Researcher: The target is a SnoaL-like protein from Roseateles.

Target sequence: MMKPISQTDRHVEVVQRYLSRLEASDVEAITALFSPKAKIYSPFLGWMDPRPFFIKVREASGQSRIETLDILVSAHGGPRAIAYFIYHWQLKDGGDVHFNCVDVFDFDADGLIDCMTIMYDTHPVRAQVGSKYG

Starting nanobody, numbered sequentially: QVQLVESGGGSAQPGGSLRLSCAVSGSRSNIIALGWFRQAPGKQRELVARIFSFFGPTNYADSVKGRFTISRDNGWNTVYLQSNSLKPEDSAVYYCNVWLLGAGEAGADSYWGQGTQVTVSS

A model of the two together, with the target as the first chain:
Amino acid sequence: MMKPISQTDRHVEVVQRYLSRLEASDVEAITALFSPKAKIYSPFLGWMDPRPFFIKVREASGQSRIETLDILVSAHGGPRAIAYFIYHWQLKDGGDVHFNCVDVFDFDADGLIDCMTIMYDTHPVRAQVGSKYG
Amino acid sequence: QVQLVESGGGSAQPGGSLRLSCAVSGSRSNIIALGWFRQAPGKQRELVARIFSFFGPTNYADSVKGRFTISRDNGWNTVYLQSNSLKPEDSAVYYCNVWLLGAGEAGADSYWGQGTQVTVSS
């Protein structure tokens, strides 16, 4: 017999699907997790619609891989979760990039993402994946 | 349309520092990345450093890692390259670059500044 799924468990499942779909660069599948009026805040670009944002990610990233570090939920019990992960890009020009990501997700009453806020570490030599600062 | 104006080039001694600046104006909605490339005489233009617009990762050439730092101001109007521990091999013309997503097409357009000379004495 299956245990009841809490709202928090449902939000964690959505974040897990987001990370899997982001790894596959499947723009349509990623966008399906977002409500029709959802917005993404990018510190460089400001507020963007999900589909155009993920098209840019797909075009920049080439092949990608995601290493989930943690998925966190609101201590206040609100409709919010955080993905903490390492994003690896094998760029089309042959370069490799990896970086730590913190994405904050706010959910609507139907469990769709209605806002994603991107946080990122701007320090170019920070080594979250095993290298030391120069 | 994006406009790029570089400054901050010049001469330095080995081990010295220079800070390059690139003033960025115009529409930013299609920007994939902003960065710096360089070209020495008789060599191909090569990536030095760039920042991606949507998640903000940086990408450095191996030859400059740990010595050069790309950054930007709070308004994203200026991109900087802090170039420390300079070597004679760093002598080149440095170009600011914007990589734009074309209308539905990948990697269609790059815009370049005029270039600024960096010369490190041997």

Modeller: All structures and binding outcomes here are computed, with no experimental measurement behind them.

Researcher: Does leucine in place of the binder's Trp99 outperform the starting design?

Modeller: No, it is predicted to bind far worse. Trp99, in CDR3, rests against the target's Ala60, and with leucine no reliable pose emerges. The large ring may support the binding loops as well as touching the target.

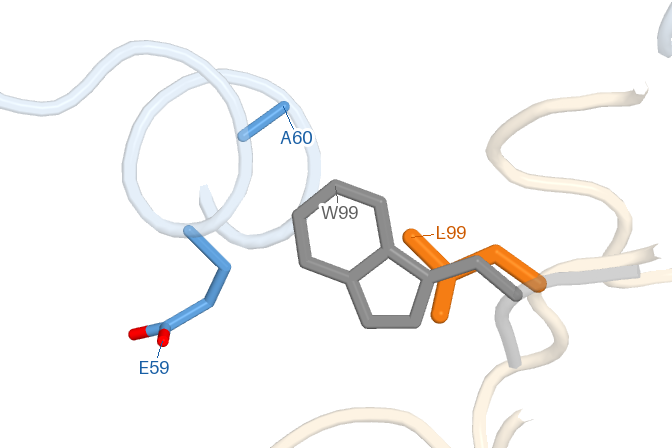
Leucine in place of Trp99, laid onto the earlier pose near target Glu59 and Ala60, with the old side chain gray, the new one orange and target residues blue. Here and below, any dashes link polar atoms that lie close in one sampled model; only those that persist from model to model count as bonds in the text.

Researcher: Does phenylalanine in place of the binder's Leu34 tighten or loosen the modelled complex?

Modeller: Neither. Leu34, in CDR1, touches the target's Phe44, while phenylalanine finds no lasting contact. The binder's Phe55 gains the target's Trp89, which may compensate. The starting design stays the running best.

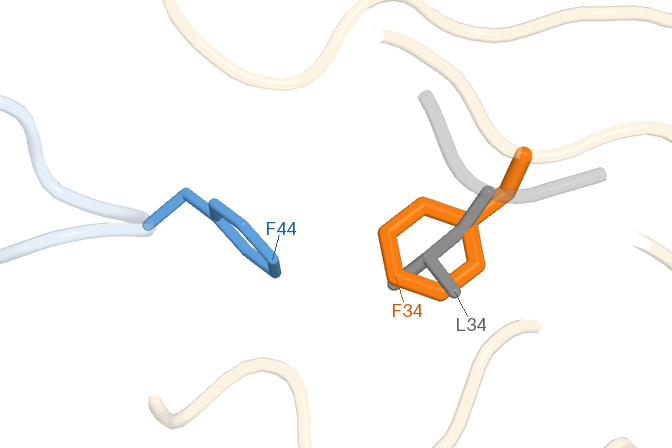
Phenylalanine in place of Leu34, with target Phe44.

Researcher: Before I order threonine in place of the binder's Ser53, does it hurt binding?

Modeller: No, the prediction is essentially neutral, so serine stays. This CDR2 residue still hydrogen-bonds to the target's Ser42 through the backbone and touches Phe44, though it loses Leu45. The extra methyl seems merely tolerated.

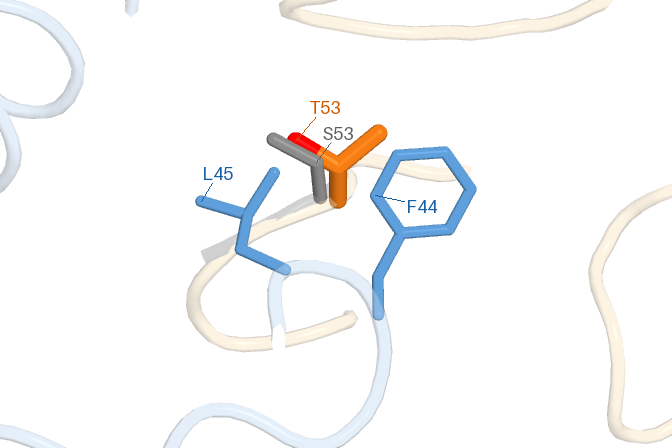
Threonine in place of Ser53, with target Phe44 and Leu45.

Researcher: Where does threonine in place of the binder's Ile32 stand against the running best?

Modeller: Behind it in predicted binding. Both side chains reach from CDR1 to the target's Ala60, but the binder's Ser53 loses its bond to target Ser42, and framework Thr69 leaves target Pro124. A smaller, more polar residue probably seats the loops less well.

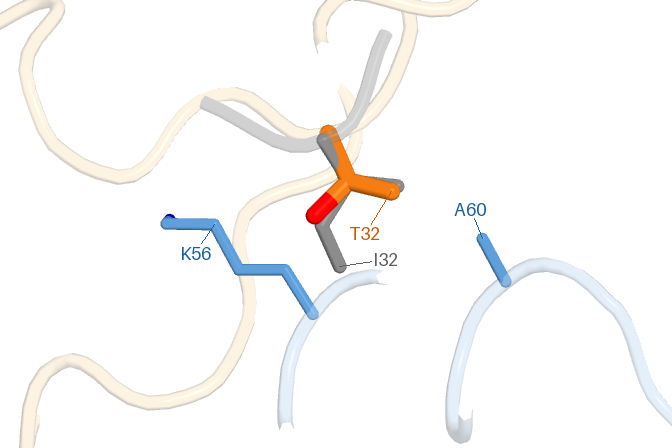
Threonine in place of Ile32, with target Lys56 and Ala60.

Researcher: Does tryptophan in place of the binder's Phe55 make a weaker binder?

Modeller: It is predicted to be stronger, and becomes the running best. Phe55, in CDR2, occupies a largely hydrophobic pocket lined by the target's Phe53, Val57, Tyr87, Phe99, Cys101 and Ile118. Tryptophan keeps those neighbours, reaches Trp89 and hydrogen-bonds to Asp103. The indole plausibly fills the pocket better while offering an NH that phenylalanine lacks. Elsewhere, the binder's Arg72 takes over from Ile31 and Ser53 against target Phe44.

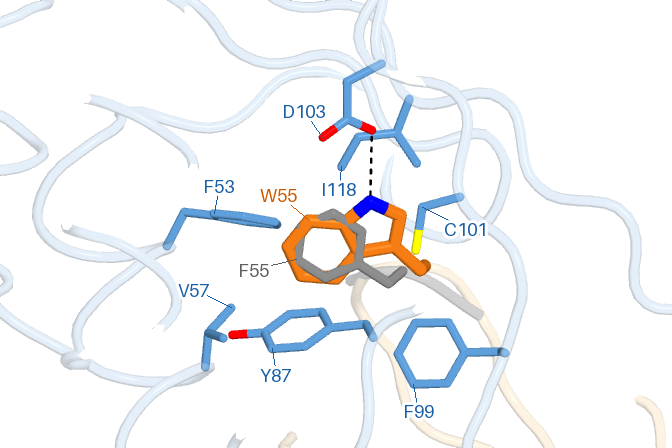
Tryptophan in place of Phe55, with target Phe53, Val57, Tyr87, Phe99, Cys101, Asp103 and Ile118.

Researcher: With Trp55 carried forward, does tryptophan in place of the binder's Asn30 outperform the running best?

Modeller: No, predicted binding falls sharply. Asn30, in CDR1, lies against the target's Lys56, and tryptophan adds Leu45 and Met48. But the binder's Phe52 loses target Ala60, and its Pro57 loses Trp89 and Val97. Bulk here may lever CDR2 out of position.

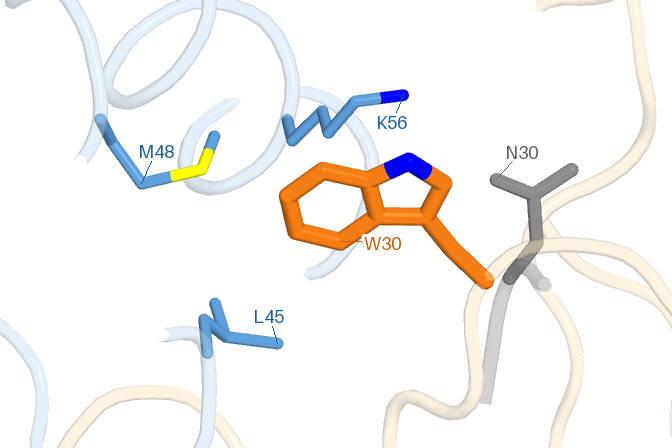
Tryptophan in place of Asn30, with the old binder laid onto the new pose near target Leu45, Met48 and Lys56.

Researcher: Does tryptophan in place of the binder's Ser29 tighten or loosen the modelled complex?

Modeller: Neither, and it is not kept. This CDR1 serine only grazes the target's Lys56, whereas the variant makes a backbone hydrogen bond to it. That bond needs no indole, so the ring appears to add little.

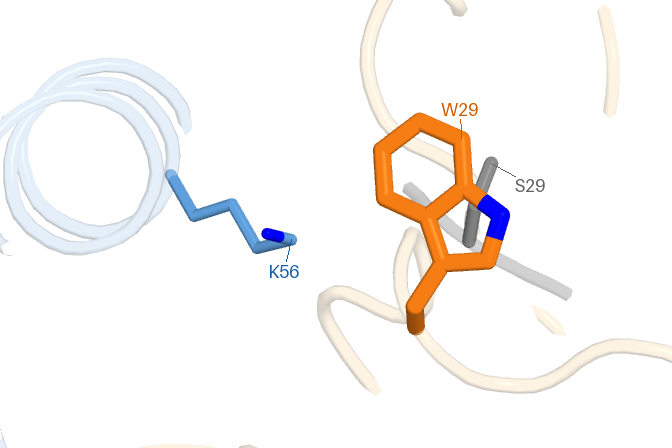
Tryptophan in place of Ser29, with target Lys56.

Researcher: Would it hurt to put isoleucine in place of the binder's Asn30 and valine in place of Ile32?

Modeller: Yes, predicted binding suffers. Ile30 adds the target's Leu45 to Lys56, while Val32 keeps Ala60 but loses Glu59. The binder shifts, breaking the salt bridge from its Arg50 to target Asp93, and its Phe52 trades target Ala60 and Trp89 for Val97 and Phe99. Either substitution could be responsible.

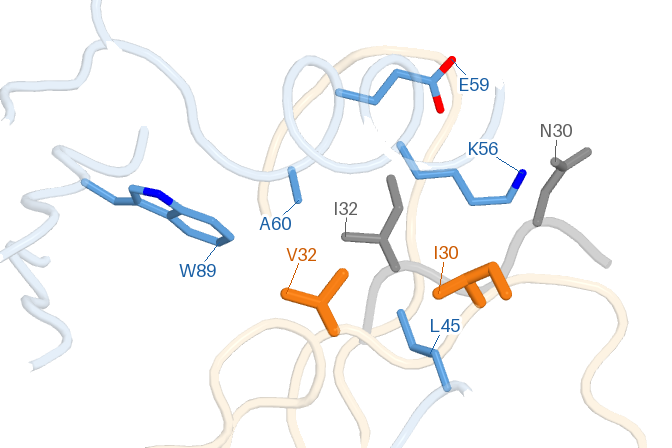
Isoleucine in place of Asn30 and valine in place of Ile32, with target Leu45, Lys56, Glu59, Ala60 and Trp89.

Researcher: Where does tryptophan in place of the binder's Phe52 stand?

Modeller: Level with the running best in the predictions, so phenylalanine stays. Both rings extend from CDR2 to the target's Trp89 and Leu91, and tryptophan exchanges Ala60 for Val97. This hydrophobic patch seems to accept either aromatic.

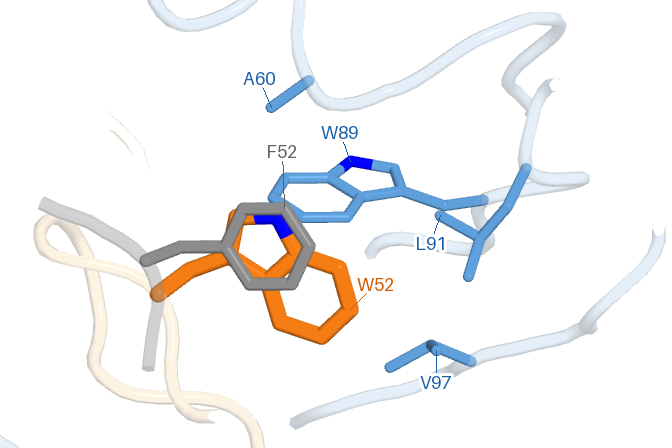
Tryptophan in place of Phe52, with target Ala60, Trp89, Leu91 and Val97.

Researcher: Do asparagine in place of the binder's Phe52 and phenylalanine in place of Leu101 make a weaker binder?

Modeller: Yes, a far weaker one by prediction, with no dependable pose. Asparagine is a poor match for the hydrophobic patch under Phe52. Leu101, in CDR3, lies along the target's helix at Ile55, Lys56 and Glu59, where a rigid ring might fit badly. Their effects cannot be separated.

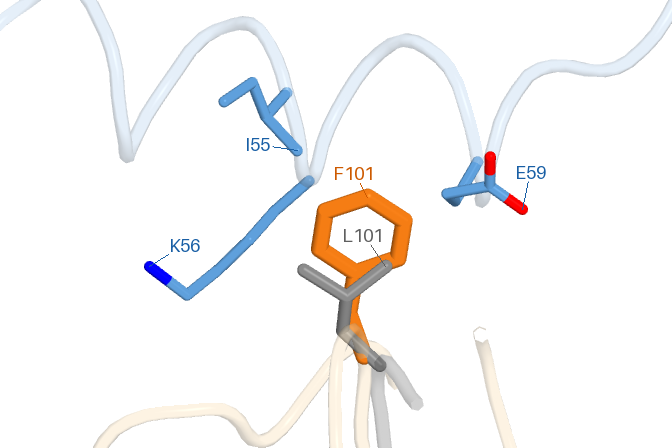
Phenylalanine in place of Leu101, laid onto the earlier pose near target Ile55, Lys56 and Glu59.

Researcher: Does glycine in place of the binder's Asn30 outperform the running best?

Modeller: No, predicted performance is on par, and asparagine stays. Contact with the target's Lys56 dwindles, while the binder's Ile31, Leu34 and Ser53 replace its Arg72 against target Phe44. The side chain at 30 seems dispensable, with added bulk the greater risk.

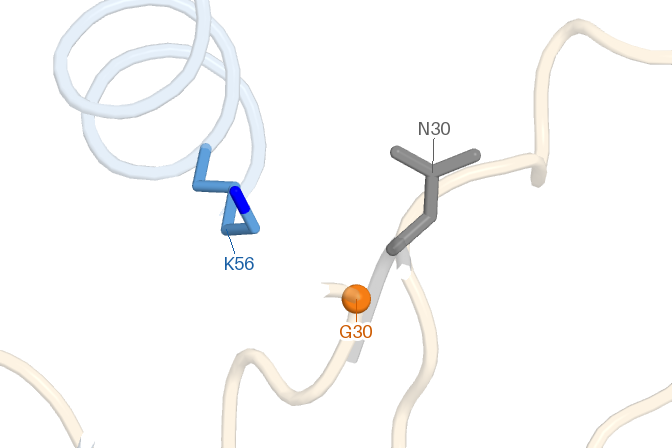
Glycine in place of Asn30, with target Lys56.

Researcher: Do asparagine in place of the binder's Trp55 and valine in place of Gly107 tighten or loosen the modelled complex?

Modeller: They loosen it greatly, leaving no credible pose. Asparagine cannot fill the pocket as tryptophan does, which is the likelier cause. Gly107 has no stable target contact, but valine could strain CDR3, so neither substitution takes the blame alone.

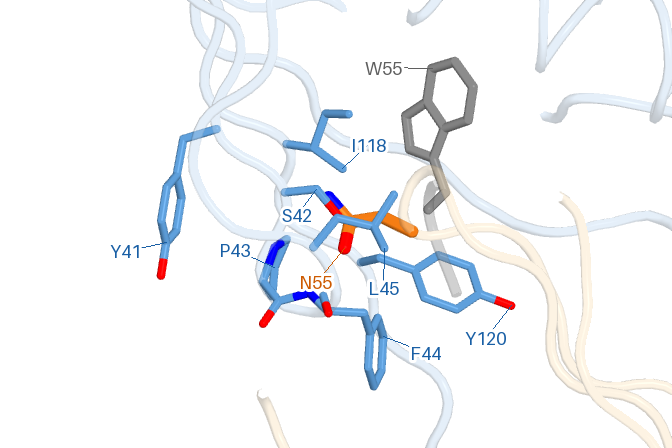
Asparagine in place of Trp55, laid onto the earlier pose near target Tyr41, Ser42, Pro43, Phe44, Leu45, Ile118 and Tyr120.

Researcher: Before I order methionine in place of the binder's Phe54, does it hurt binding?

Modeller: No, it is predicted to help, and becomes the running best. Methionine, in CDR2, keeps the target's Phe53, Lys56 and Val57 but gives up Ala60, Trp89 and a backbone bond to Ser42. The binder's Ile31, Leu34 and Ser53 settle against target Phe44 as Arg72 leaves. That also happens in neutral trials, so the contacts don't explain the gain. A flexible side chain may simply fit more easily.

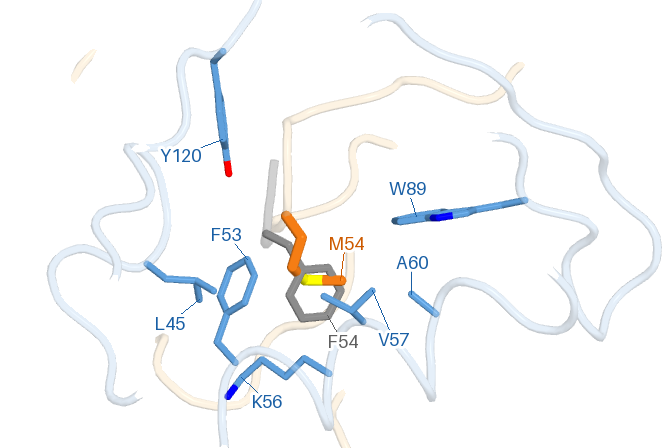
Methionine in place of Phe54, with target Leu45, Phe53, Lys56, Val57, Ala60, Trp89 and Tyr120.

Researcher: With Met54 carried forward too, where does tyrosine in place of the binder's Asn30 stand?

Modeller: Far behind in predicted binding. Asn30 now only brushes the target's Lys56, and tyrosine finds no consistent partner. The pose moves, and the binder's Ser53 loses a backbone bond to target Tyr120. As with tryptophan, a large ring here seems to displace the binder.

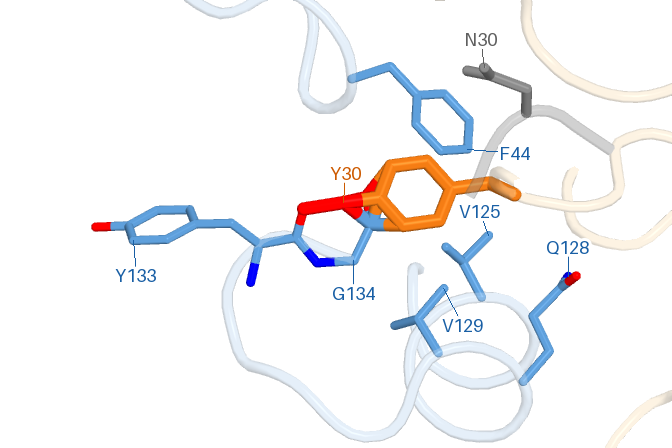
Tyrosine in place of Asn30, with the old binder laid onto the new pose near target Phe44, Val125, Gln128, Val129, Tyr133 and Gly134.

Researcher: On this background, does threonine in place of the binder's Ser53 make a weaker binder?

Modeller: No, just an equivalent one by prediction, so serine remains. Threonine keeps the backbone bond to the target's Ser42 and the contacts with Phe44 and Leu45. It loses the bond to Tyr120 at no evident cost.

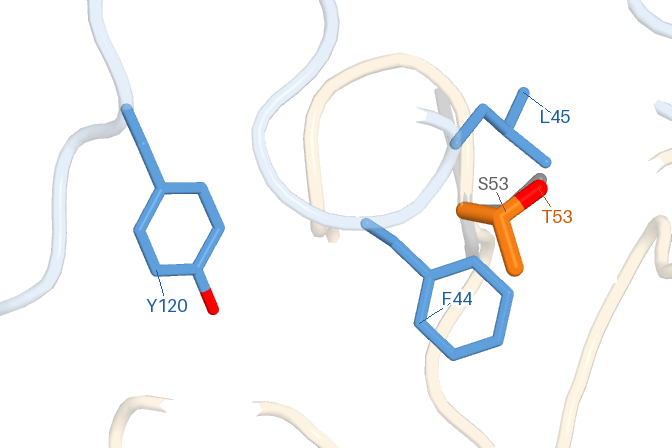
Threonine in place of Ser53, with target Phe44, Leu45 and Tyr120.

Researcher: Does tryptophan in place of the binder's Ile31, together with threonine in place of Ser53, outperform the running best?

Modeller: Yes, the pair is predicted to bind better and is carried forward. Trp31, in CDR1, meets the target's Phe44 as isoleucine does, but with a broader, aromatic face. Thr53 retains all of serine's contacts, and the binder's Met54 gains a backbone bond to target Ser42, though its Pro57 leaves Trp89. Threonine alone is neutral, which points to tryptophan, although the two may cooperate.

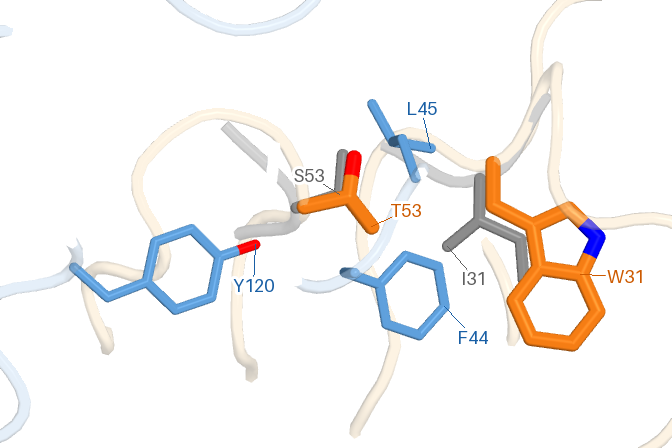
Tryptophan in place of Ile31 and threonine in place of Ser53, with target Phe44, Leu45 and Tyr120.

Researcher: Do isoleucine in place of the binder's Thr53 and proline in place of Gly56 tighten or loosen the modelled complex?

Modeller: They loosen it greatly. Ile53 still touches the target's Phe44 and Leu45, and Pro56 sits closer against Tyr120 than glycine does. But position 53 loses its backbone bonds to target Ser42 and Tyr120, Met54 loses its own to Ser42, and Trp55 loses target Leu22 and Trp89. Proline's rigidity or isoleucine's bulk may distort CDR2.

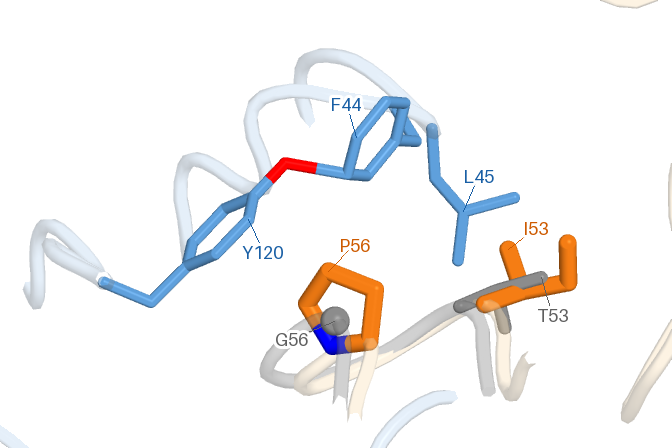
Isoleucine in place of Thr53 and proline in place of Gly56, with target Phe44, Leu45 and Tyr120.

Researcher: Would aspartate in place of the binder's Glu105 hurt binding?

Modeller: No, it is predicted to be about neutral, and glutamate stays. Glu105, in CDR3, leans on the target's Ile55, which the shorter aspartate hardly reaches. That contact appears to matter little.

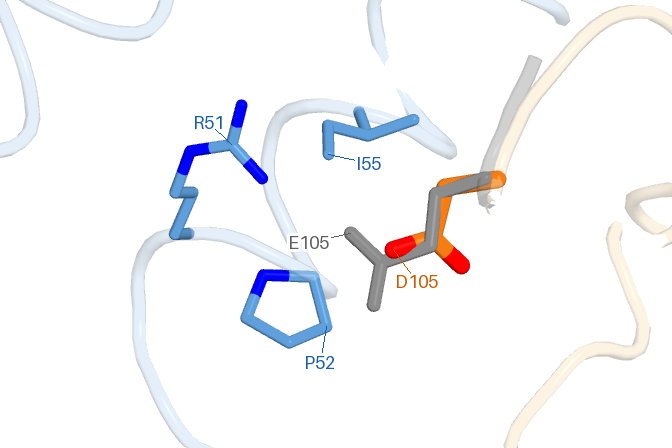
Aspartate in place of Glu105, with target Arg51, Pro52 and Ile55.

Researcher: Which design is best overall?

Modeller: The one carrying Trp31, Thr53, Met54 and Trp55. It has a confidently modelled interface and is predicted to bind far better than the start.

Its sequence: QVQLVESGGGSAQPGGSLRLSCAVSGSRSNWIALGWFRQAPGKQRELVARIFTMWGPTNYADSVKGRFTISRDNGWNTVYLQSNSLKPEDSAVYYCNVWLLGAGEAGADSYWGQGTQVTVSS

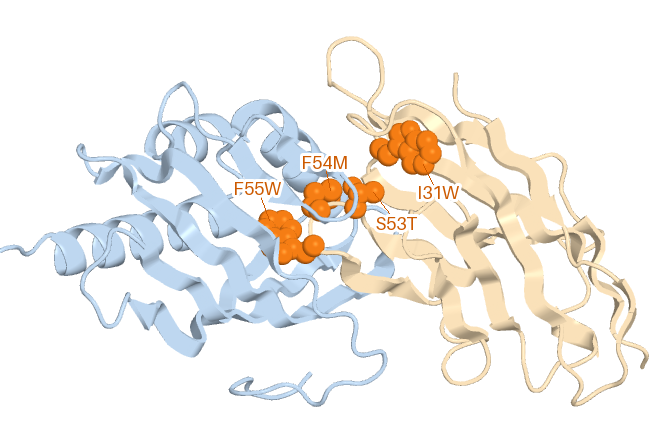
The final complex, with the target pale blue, the binder pale orange and side chains that differ from the start as orange spheres.

Researcher: What does this target want from a binder?

Modeller: The predictions favor a CDR2 that fills the target's pocket. Tryptophan at binder position 55 supplies both hydrophobic bulk and a hydrogen bond to target Asp103. Beside it, they favor methionine over phenylalanine at 54, an aromatic at 52 against target Trp89 and Leu91, and serine or threonine at 53, with backbone bonds to target Ser42. The binder's Arg50 adds a salt bridge to target Asp93.

Around that core, they favor the binder's Trp31 against target Phe44, and its Ile32, Trp99 and Leu101 along the helix bearing Glu59 and Ala60. They disfavor large rings at binder position 30 and smaller residues at 32 or 99. Asparagine at 52 or 55, phenylalanine at 101, isoleucine at 53 and proline at 56 also warrant caution, though each appears only in a paired substitution.